# Designing a nanobody against a phage tail assembly chaperone-like protein

The target is a phage tail assembly chaperone-like domain-containing protein from Achromobacter.

Target sequence: MAFVWKNSGWFESIEGGYRVDPEYKAELMTGQVIEHYIATAEDGRPYLEKRPDPTVENLAQAVRADRDELLRLSDWSQMPDVSESIRAAYVPYRQALRDITSQARFPMNVVFPEKPKAN

Starting nanobody (numbered sequentially along the chain): QVQLQESGGGLVQAGGSLRLSCAASGTPIEIHNMGWYRQAPGKQREWVAGIDPDGDTDYADFVKGRFTISRDNAKNTVFLQMNSLKPEDTAVYYCNRYDKGSGLGYYPWGKGTQVTVSS

A model of the two together, with the target as the first chain:
Amino acid sequence: MAFVWKNSGWFESIEGGYRVDPEYKAELMTGQVIEHYIATAEDGRPYLEKRPDPTVENLAQAVRADRDELLRLSDWSQMPDVSESIRAAYVPYRQALRDITSQARFPMNVVFPEKPKAN
Amino acid sequence: QVQLQESGGGLVQAGGSLRLSCAASGTPIEIHNMGWYRQAPGKQREWVAGIDPDGDTDYADFVKGRFTISRDNAKNTVFLQMNSLKPEDTAVYYCNRYDKGSGLGYYPWGKGTQVTVSS
């Protein structure tokens, strides 16, 4: 069971890590979703810190980061030896990603395009 | 417009198994930390399991090797295989995103899926 906190992660054992009770880990993981994130105190103890209200800049940065990662994960679809049917299916998906900042709601309530359906 | 739809719950005898599904739209699960949570009547919602973008999994101690989180990135779906079910596992089960550092770690909760384990 991974109950040792270090480097913003959980480990079964790691030198210099901070061990917590299983119930406390569950409490931290529960609170991380909505109102809090898991921060690290100066002594290494994990604790819930209230999320700051997001700024427009923070939201825009997060959307761009997600968009860039999805472009990276779909680069394979545009390689020369990929079939034309696959390449063509991914072109509109990748274009929608590149145009993500043009959504009227950007950076609020942005909707990411769905990948081409393979099944 | 991000939507999470949980399914696969039901009534099962103690010792039985269920497989839950979480279909996501408007957000790609493959780049996010995704988790399962549960809420029993009169109790607070609690974290059950998580899967990160690299596919690494983590679990609350009270599931102790009985539950397995997985995903299918092509279907944008997260799963929870629940084995050796106990009456204490009776709850509504939910999925959501969580994020370690962005402050944008969750979506509106879905309706959830009811799991009822009779003794």
């Amino acid at each position: 069971m991974a109950f040792v906190w270090k480097n913003s992660g959980w480990f079964e054992s790691i030198e210099g890590g901070y061990r917590v009770d299983p119930e406390y880990k569950a409490e931290l993981m529960t609170g991380q979703v909505i109102e809090h994130y898991i921060a690290t105190a100066e002594d290494g103890r994990p604790y819930l810190e209230k999320r700051p209200d997001p700024t427009v800049e923070n939201l825009a940065q997060a959307v761009r980061a997600d968009r860039d990662e999805l472009l990276r994960l779909s680069d394979w679809s545009q390689m020369p030896d990929v079939s034309e049917s696959i390449r063509a299916a991914y072109v509109p998906y990748r274009q929608a990603l590149r145009d993500i900042t043009s959504q009227a709601r950007f950076p609020m309530n942005v909707v990411f395009p769905e990948k081409p359906k393979a099944n | 417009q991000v939507q999470l739809q949980e399914s696969g719950g039901g009534l099962v005898q103690a010792g039985g198994s269920l497989r839950l599904s979480c279909a996501a739209s408007g957000t790609p699960i493959e780049i996010h930390n995704m988790g399962w949570y549960r809420q029993a009547p009169g109790k607070q919602r609690e974290w059950v399991a998580g899967i990160d973008p690299d596919g690494d999994t983590d679990y609350a101690d009270f599931v102790k090797g009985r539950f397995t989180i997985s995903r299918d990135n092509a279907k944008n779906t997260v799963f929870l295989q629940m084995n050796s079910l106990k009456p204490e596992d009776t709850a509504v089960y939910y999925c959501n995103r969580y994020d370690k550092g962005s402050g944008l770690g969750y979506y509106p909760w879905g309706k959830g899926t009811q799991v009822t384990v009779s003794s």

All structures and binding outcomes here are computed predictions, not measurements.

## E30K, H32L, D99L and Y106F

Problem: In the nanobody's CDR1, E30 rests on target L73 and forms a salt bridge with K115, while H32 grazes D66. In CDR3, D99 brushes target R51 and Y106 lies against V33 and I34. Do these mutations help or hurt?

Solution: They hurt predicted binding badly, and no reliable pose emerges. Placing lysine opposite target K115 may cause repulsion, though any of the four could contribute.

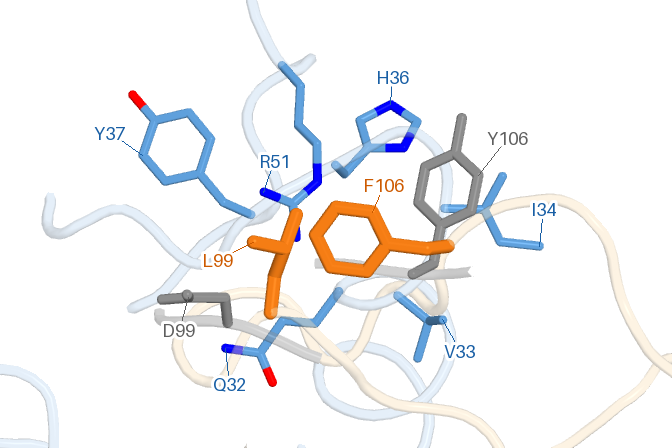
Y106F and D99L on the earlier pose near target V33, I34 and R51, with old side chains gray, new ones orange and target residues blue. In every panel, a dashed line is a polar contact in that particular model; the text goes by what most predictions agree on, which may be fewer bonds.

## Y59L, K100R, L104V and G105K

Problem: CDR2's Y59 has no lasting target contact. In CDR3, K100 hydrogen-bonds to the backbone of target S8, L104 rests on P54 and L59, and G105 skims V33 and R51. Is binding preserved, improved or reduced?

Solution: Improved, in the prediction, making this candidate the running best. Nanobody L59 stays off the interface, R100 keeps the S8 bond, V104 brushes target R51 and K105 brushes V110. The backbone of nanobody G101 gains a hydrogen bond to R51, suggesting a better-seated loop, but no single mutation can take credit.

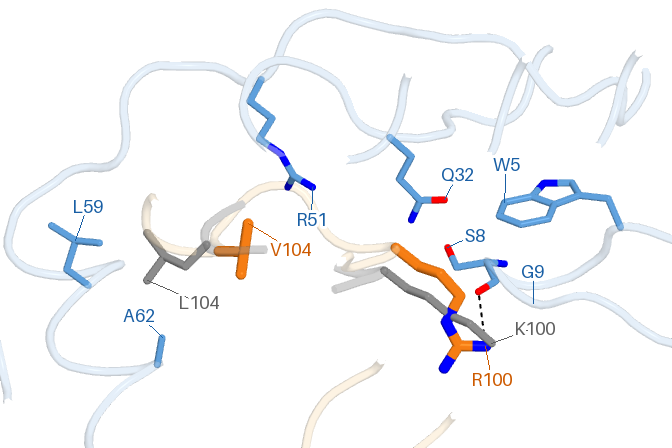
L104V and K100R near target S8, R51 and L59.

## T27L

Problem: CDR1's T27 makes no consistent contact with the target. How does T27L look for binding?

Solution: Promising: predicted binding improves, and the running best adopts it. L27 makes no consistent contact either, although nanobody V104 now settles against target P54. The effect may be indirect, through loop shape.

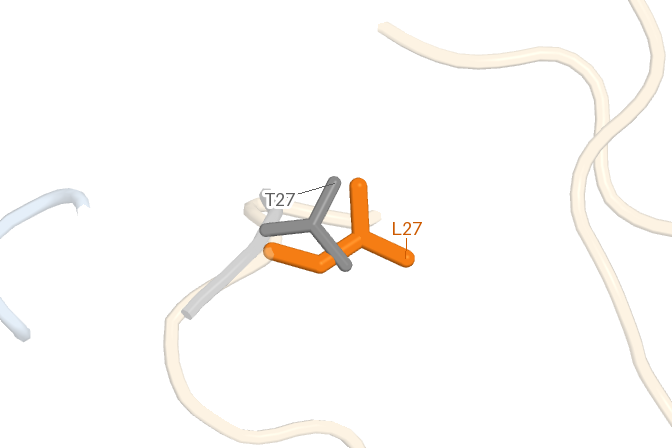
T27L, with no target residue close enough to draw.

## G26L and I31M

Problem: In CDR1, G26 shares a backbone-to-backbone hydrogen bond with target F112, and I31 sits against helix residues D66, E69 and L70. The claim is that these mutations would impair recognition. True?

Solution: True, predicted recognition suffers severely, with no dependable pose. Leucine may strain the backbone, or the longer methionine may fit the helix poorly.

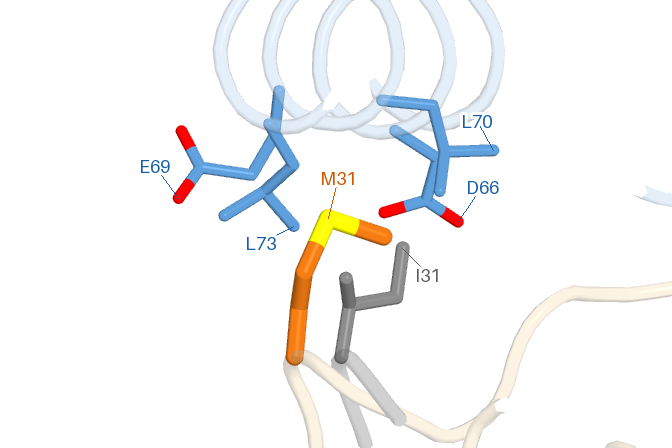
I31M beside target D66, E69, L70 and L73.

## Y107Q

Problem: CDR3's Y107 only grazes target I34. Does Y107Q improve complementarity?

Solution: No, predicted binding is essentially unchanged, and the running best keeps tyrosine. Q107 finds no steady partner, so the ring's light contact probably contributes little.

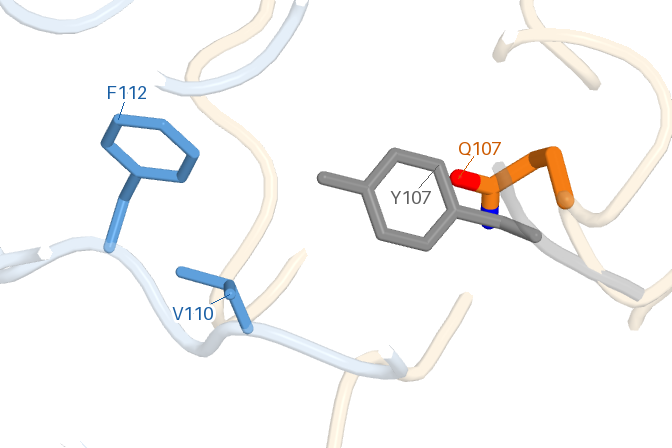
Y107Q near target V110 and F112.

## P28V, E30R, D99Q and S102V

Problem: CDR1's P28 nestles against target L70 and F112, while E30 meets L73 and pairs with K115. In CDR3, D99's backbone hydrogen-bonds to target R51, and S102 touches target Y37. Do these mutations help or hurt?

Solution: They hurt greatly in the model, which cannot place the candidate with confidence. Charge reversal opposite target K115 is again a suspect, as is losing proline's rigidity, but neither is tested alone.

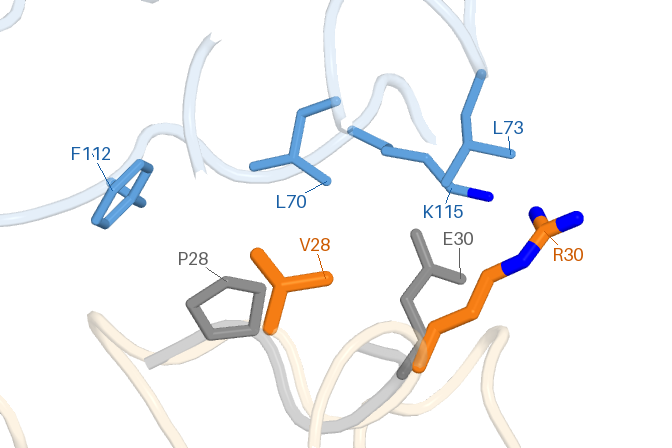
E30R and P28V near target L70, L73, F112 and K115.

## I31D, D99T, G103T and Y107W

Problem: CDR1's I31 lies on target D66, E69 and L70. In CDR3, the backbones of D99 and G103 hydrogen-bond to target R51, and Y107 skims I34. Is binding preserved, improved or reduced?

Solution: Sharply reduced, by prediction, with no trustworthy pose. Aspartate at 31 would face two acidic target residues, a plausible clash of charges, though the CDR3 mutations may also matter.

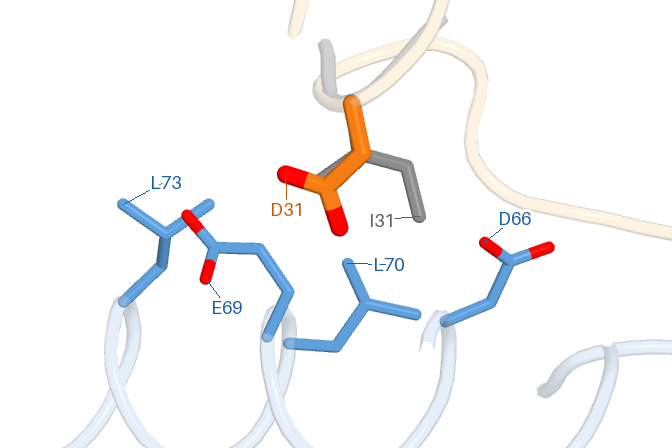
I31D on the earlier pose, beside target D66, E69 and L70.

## D99N

Problem: CDR3's D99 hydrogen-bonds through its backbone to target R51. How does D99N look for binding?

Solution: Poor; predicted binding deteriorates. N99 keeps the bond, but the pose shifts. Nanobody H32, Y37 and V104 gain contacts with target D66, I34 and D53 respectively, while E30 loses target L73 and framework W47 loses its M29 contact and T30 hydrogen bond. Asparagine is similar in size but neutral, so the negative charge may help position the loop near R51.

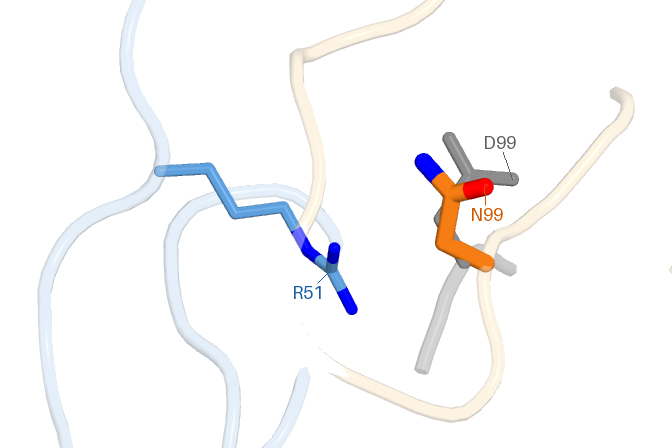
D99N beside target R51.

## N96D, V104P, K105V and P108L

Problem: In CDR3, N96 brushes target V33 and I34, V104 rests on P54, N58 and L59, K105 grazes L59, and P108 has no regular partner. Suppose these mutations are said to impair recognition. True?

Solution: True, predicted recognition is much worse. D96 loses its contacts, P104 retains valine's, V105 meets target R51, and L108 remains unengaged. Nanobody Y107 also presses against target I34. These contacts hardly explain so large a drop; moving prolines may distort the loop.

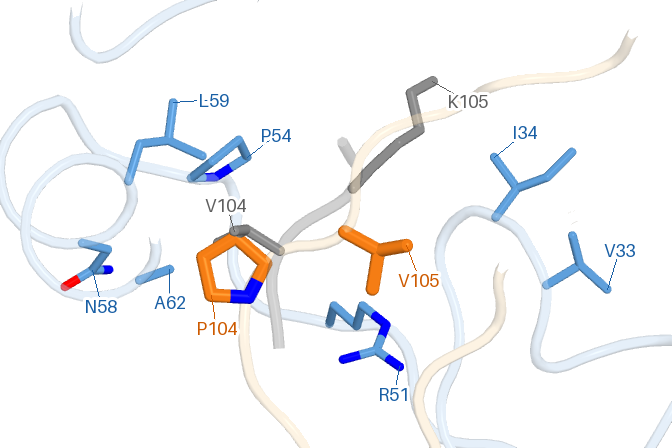
V104P and K105V near target R51, P54, N58 and L59.

## I31Y and R100K

Problem: CDR1's I31 contacts target D66, E69 and L70, and CDR3's R100 lightly touches target S8, Q32, Y37 and I38. Do these mutations improve complementarity?

Solution: No, predicted binding worsens greatly and the pose becomes uncertain. The starting design accommodates lysine at 100, so the bulky tyrosine is the likelier cause.

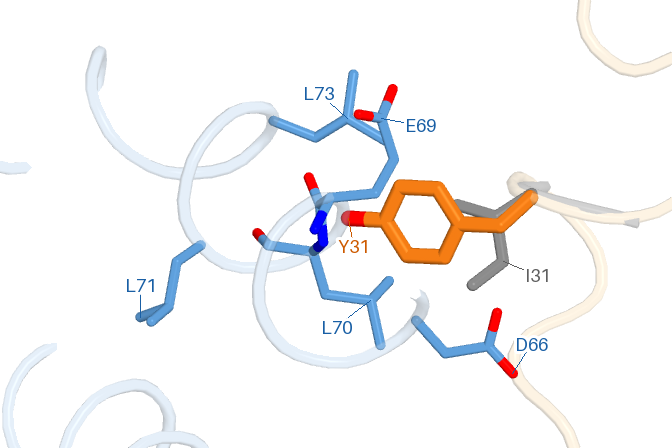
I31Y on the earlier pose, near target D66, E69 and L70.

## S102D and Y106T

Problem: In CDR3, S102 lies against target Y37, while Y106 has no steady contact in the running best. Do these mutations help or hurt?

Solution: They hurt predicted binding. D102 leaves target Y37, T106 only brushes I34, and nanobody V104 slips off P54. Aspartate's preference for water may draw the loop away, though the threonine could share responsibility.

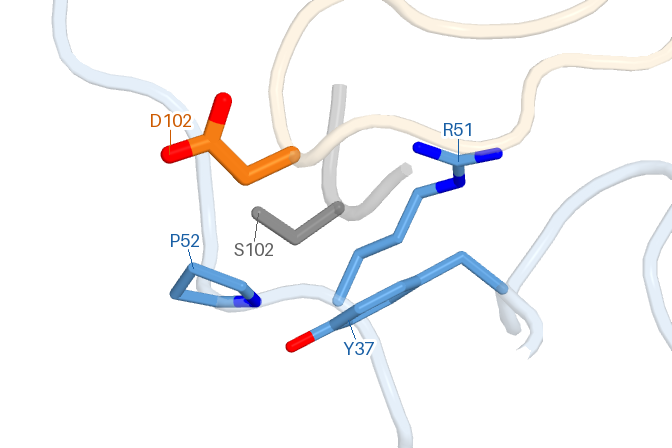
S102D near target Y37, R51 and P52.

## I31W

Problem: CDR1's I31 fits against target D66, E69 and L70. Is binding preserved, improved or reduced following I31W?

Solution: Heavily reduced, according to the model, and no convincing pose remains. This mutation stands alone, so position 31 itself matters. Tryptophan probably cannot fit the space that isoleucine fills against the helix.

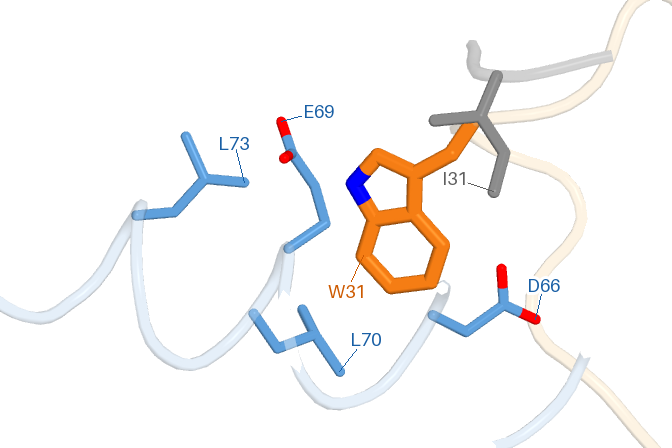
I31W beside target D66, E69, L70 and L73.

## R100Y and G101R

Problem: In CDR3, R100 skims target S8, Q32, Y37 and I38, and G101's backbone hydrogen-bonds to R51. How do these mutations look for binding?

Solution: Promising: predicted binding improves, and both join the running best. Y100 lies against target W5, S8, W10, Q32 and I38. R101 keeps the backbone bond and adds a salt bridge with D66, although nanobody V104 loses target P54 and L59. Aromatic packing and charge pairing could both help; their shares are unknown.

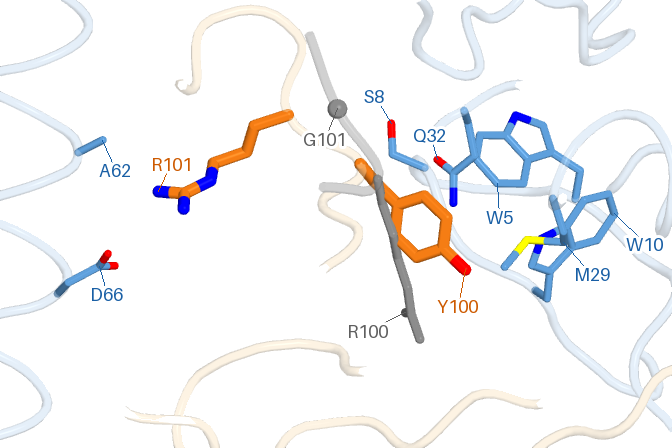
R100Y and G101R near target W5, W10, Q32 and D66.

## G26I

Problem: CDR1's G26 bonds backbone to backbone with target F112. Someone claims G26I would impair recognition. True?

Solution: True, predicted recognition is impaired. I26 touches target V111 and nanobody H32 gains a hydrogen bond to D66, but the F112 bond disappears. Glycine probably allows a close backbone approach that larger residues obstruct, consistent with the candidate containing G26L.

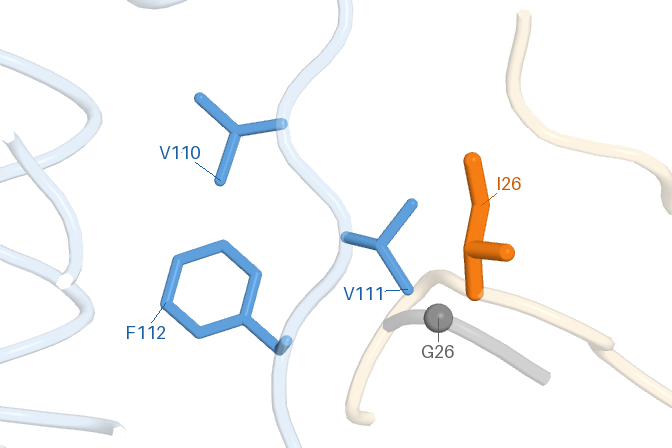
G26I near target V110, V111 and F112.

## G103R and Y106D

Problem: In CDR3, G103 grazes target P54, N58 and L59, and Y106 now rests on I34. Do these mutations improve complementarity?

Solution: No, predicted binding worsens. R103 hydrogen-bonds to the backbones of target I34, R51 and P52 and lies against I34, E35 and R51, while D106 just brushes N109. Nanobody W47 and N96 lose their packing on target T30 and V33. The new bonds apparently do not repay the lost packing.

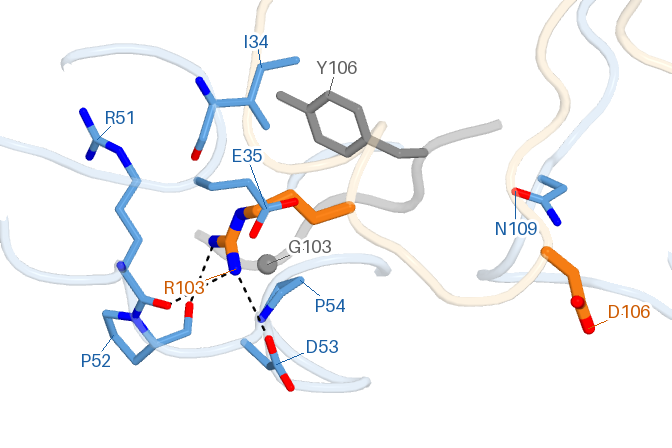
G103R and Y106D near target I34, R51, P52 and N109, with the old binder laid onto the new pose.

## H32K

Problem: CDR1's H32 lightly touches target D66. Does H32K help or hurt?

Solution: It hurts predicted binding. K32 forms a salt bridge with target D66, but nanobody R101 loses its own, and Y100 loses target S8. The two positive side chains seem to compete for one carboxylate.

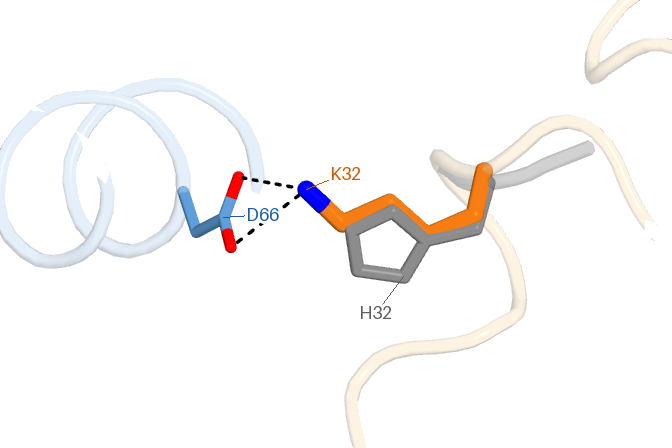
H32K beside target D66.

## I31A and Y98F

Problem: CDR1's I31 rests on target D66, E69 and L70, and CDR3's Y98 on M29 and Q32. Is binding preserved, improved or reduced?

Solution: Greatly reduced in the prediction, with no credible pose. Alanine may leave a gap against the helix, though losing tyrosine's hydroxyl could also count.

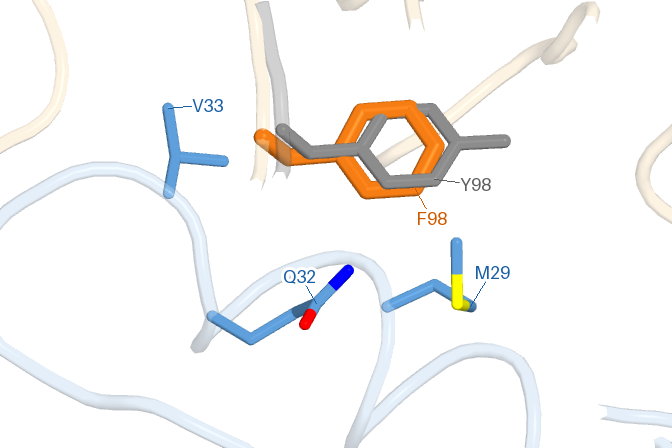
Y98F on the earlier pose, near target M29, Q32 and V33.

## What this target wants from a binder

The best design carries T27L, Y59L, K100Y, G101R, L104V and G105K. It is predicted to bind far better than the start, with a confidently modelled interface.

Final sequence: QVQLQESGGGLVQAGGSLRLSCAASGLPIEIHNMGWYRQAPGKQREWVAGIDPDGDTDLADFVKGRFTISRDNAKNTVFLQMNSLKPEDTAVYYCNRYDYRSGVKYYPWGKGTQVTVSS

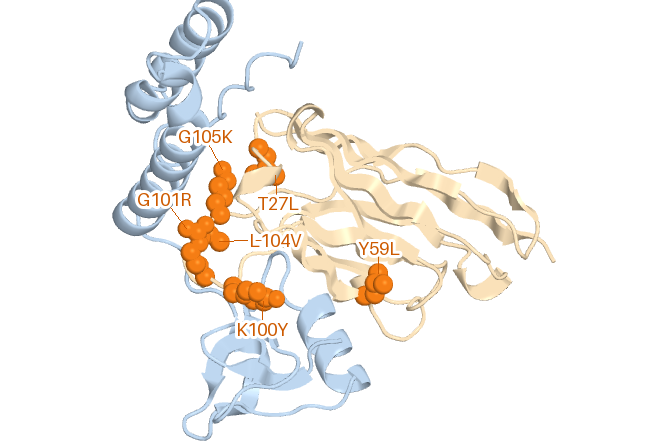
The final complex, with the target pale blue, the nanobody pale orange and side chains that differ from the start as orange spheres.

In CDR1, the predictions favor G26 for backbone bonding to target F112, P28 against L70 and F112, acidic E30 opposite K115, and medium-sized, branched I31 against the helix. Every candidate replacing I31 fares far worse, although only tryptophan is tested alone. Leucine is favored at 27 despite making no steady contact.

In CDR3, they favor acidic D99, aromatic Y100 against target W5 and W10, and positive R101 opposite D66, the last two tested only together. The backbones of nanobody residues 99, 101 and 102 bond to target R51, and K105 bonds to the backbone of M108. Y98 covers target M29 and Q32, while N96 and Y106 meet V33 and I34.

The framework supplies contacts never varied here: its Y37 meets target V33, W109 meets V33 and I34, W47 lies on A26, M29 and T30, and D61 touches P22. CDR2's D58, also unchanged, pairs with target K25.

The predictions argue against bulk at nanobody positions 26 and 31, neutralizing D99, adding a rival positive charge at 32 and, less certainly, reversing the charge at 30. A new contact tends not to pay when it displaces established ones.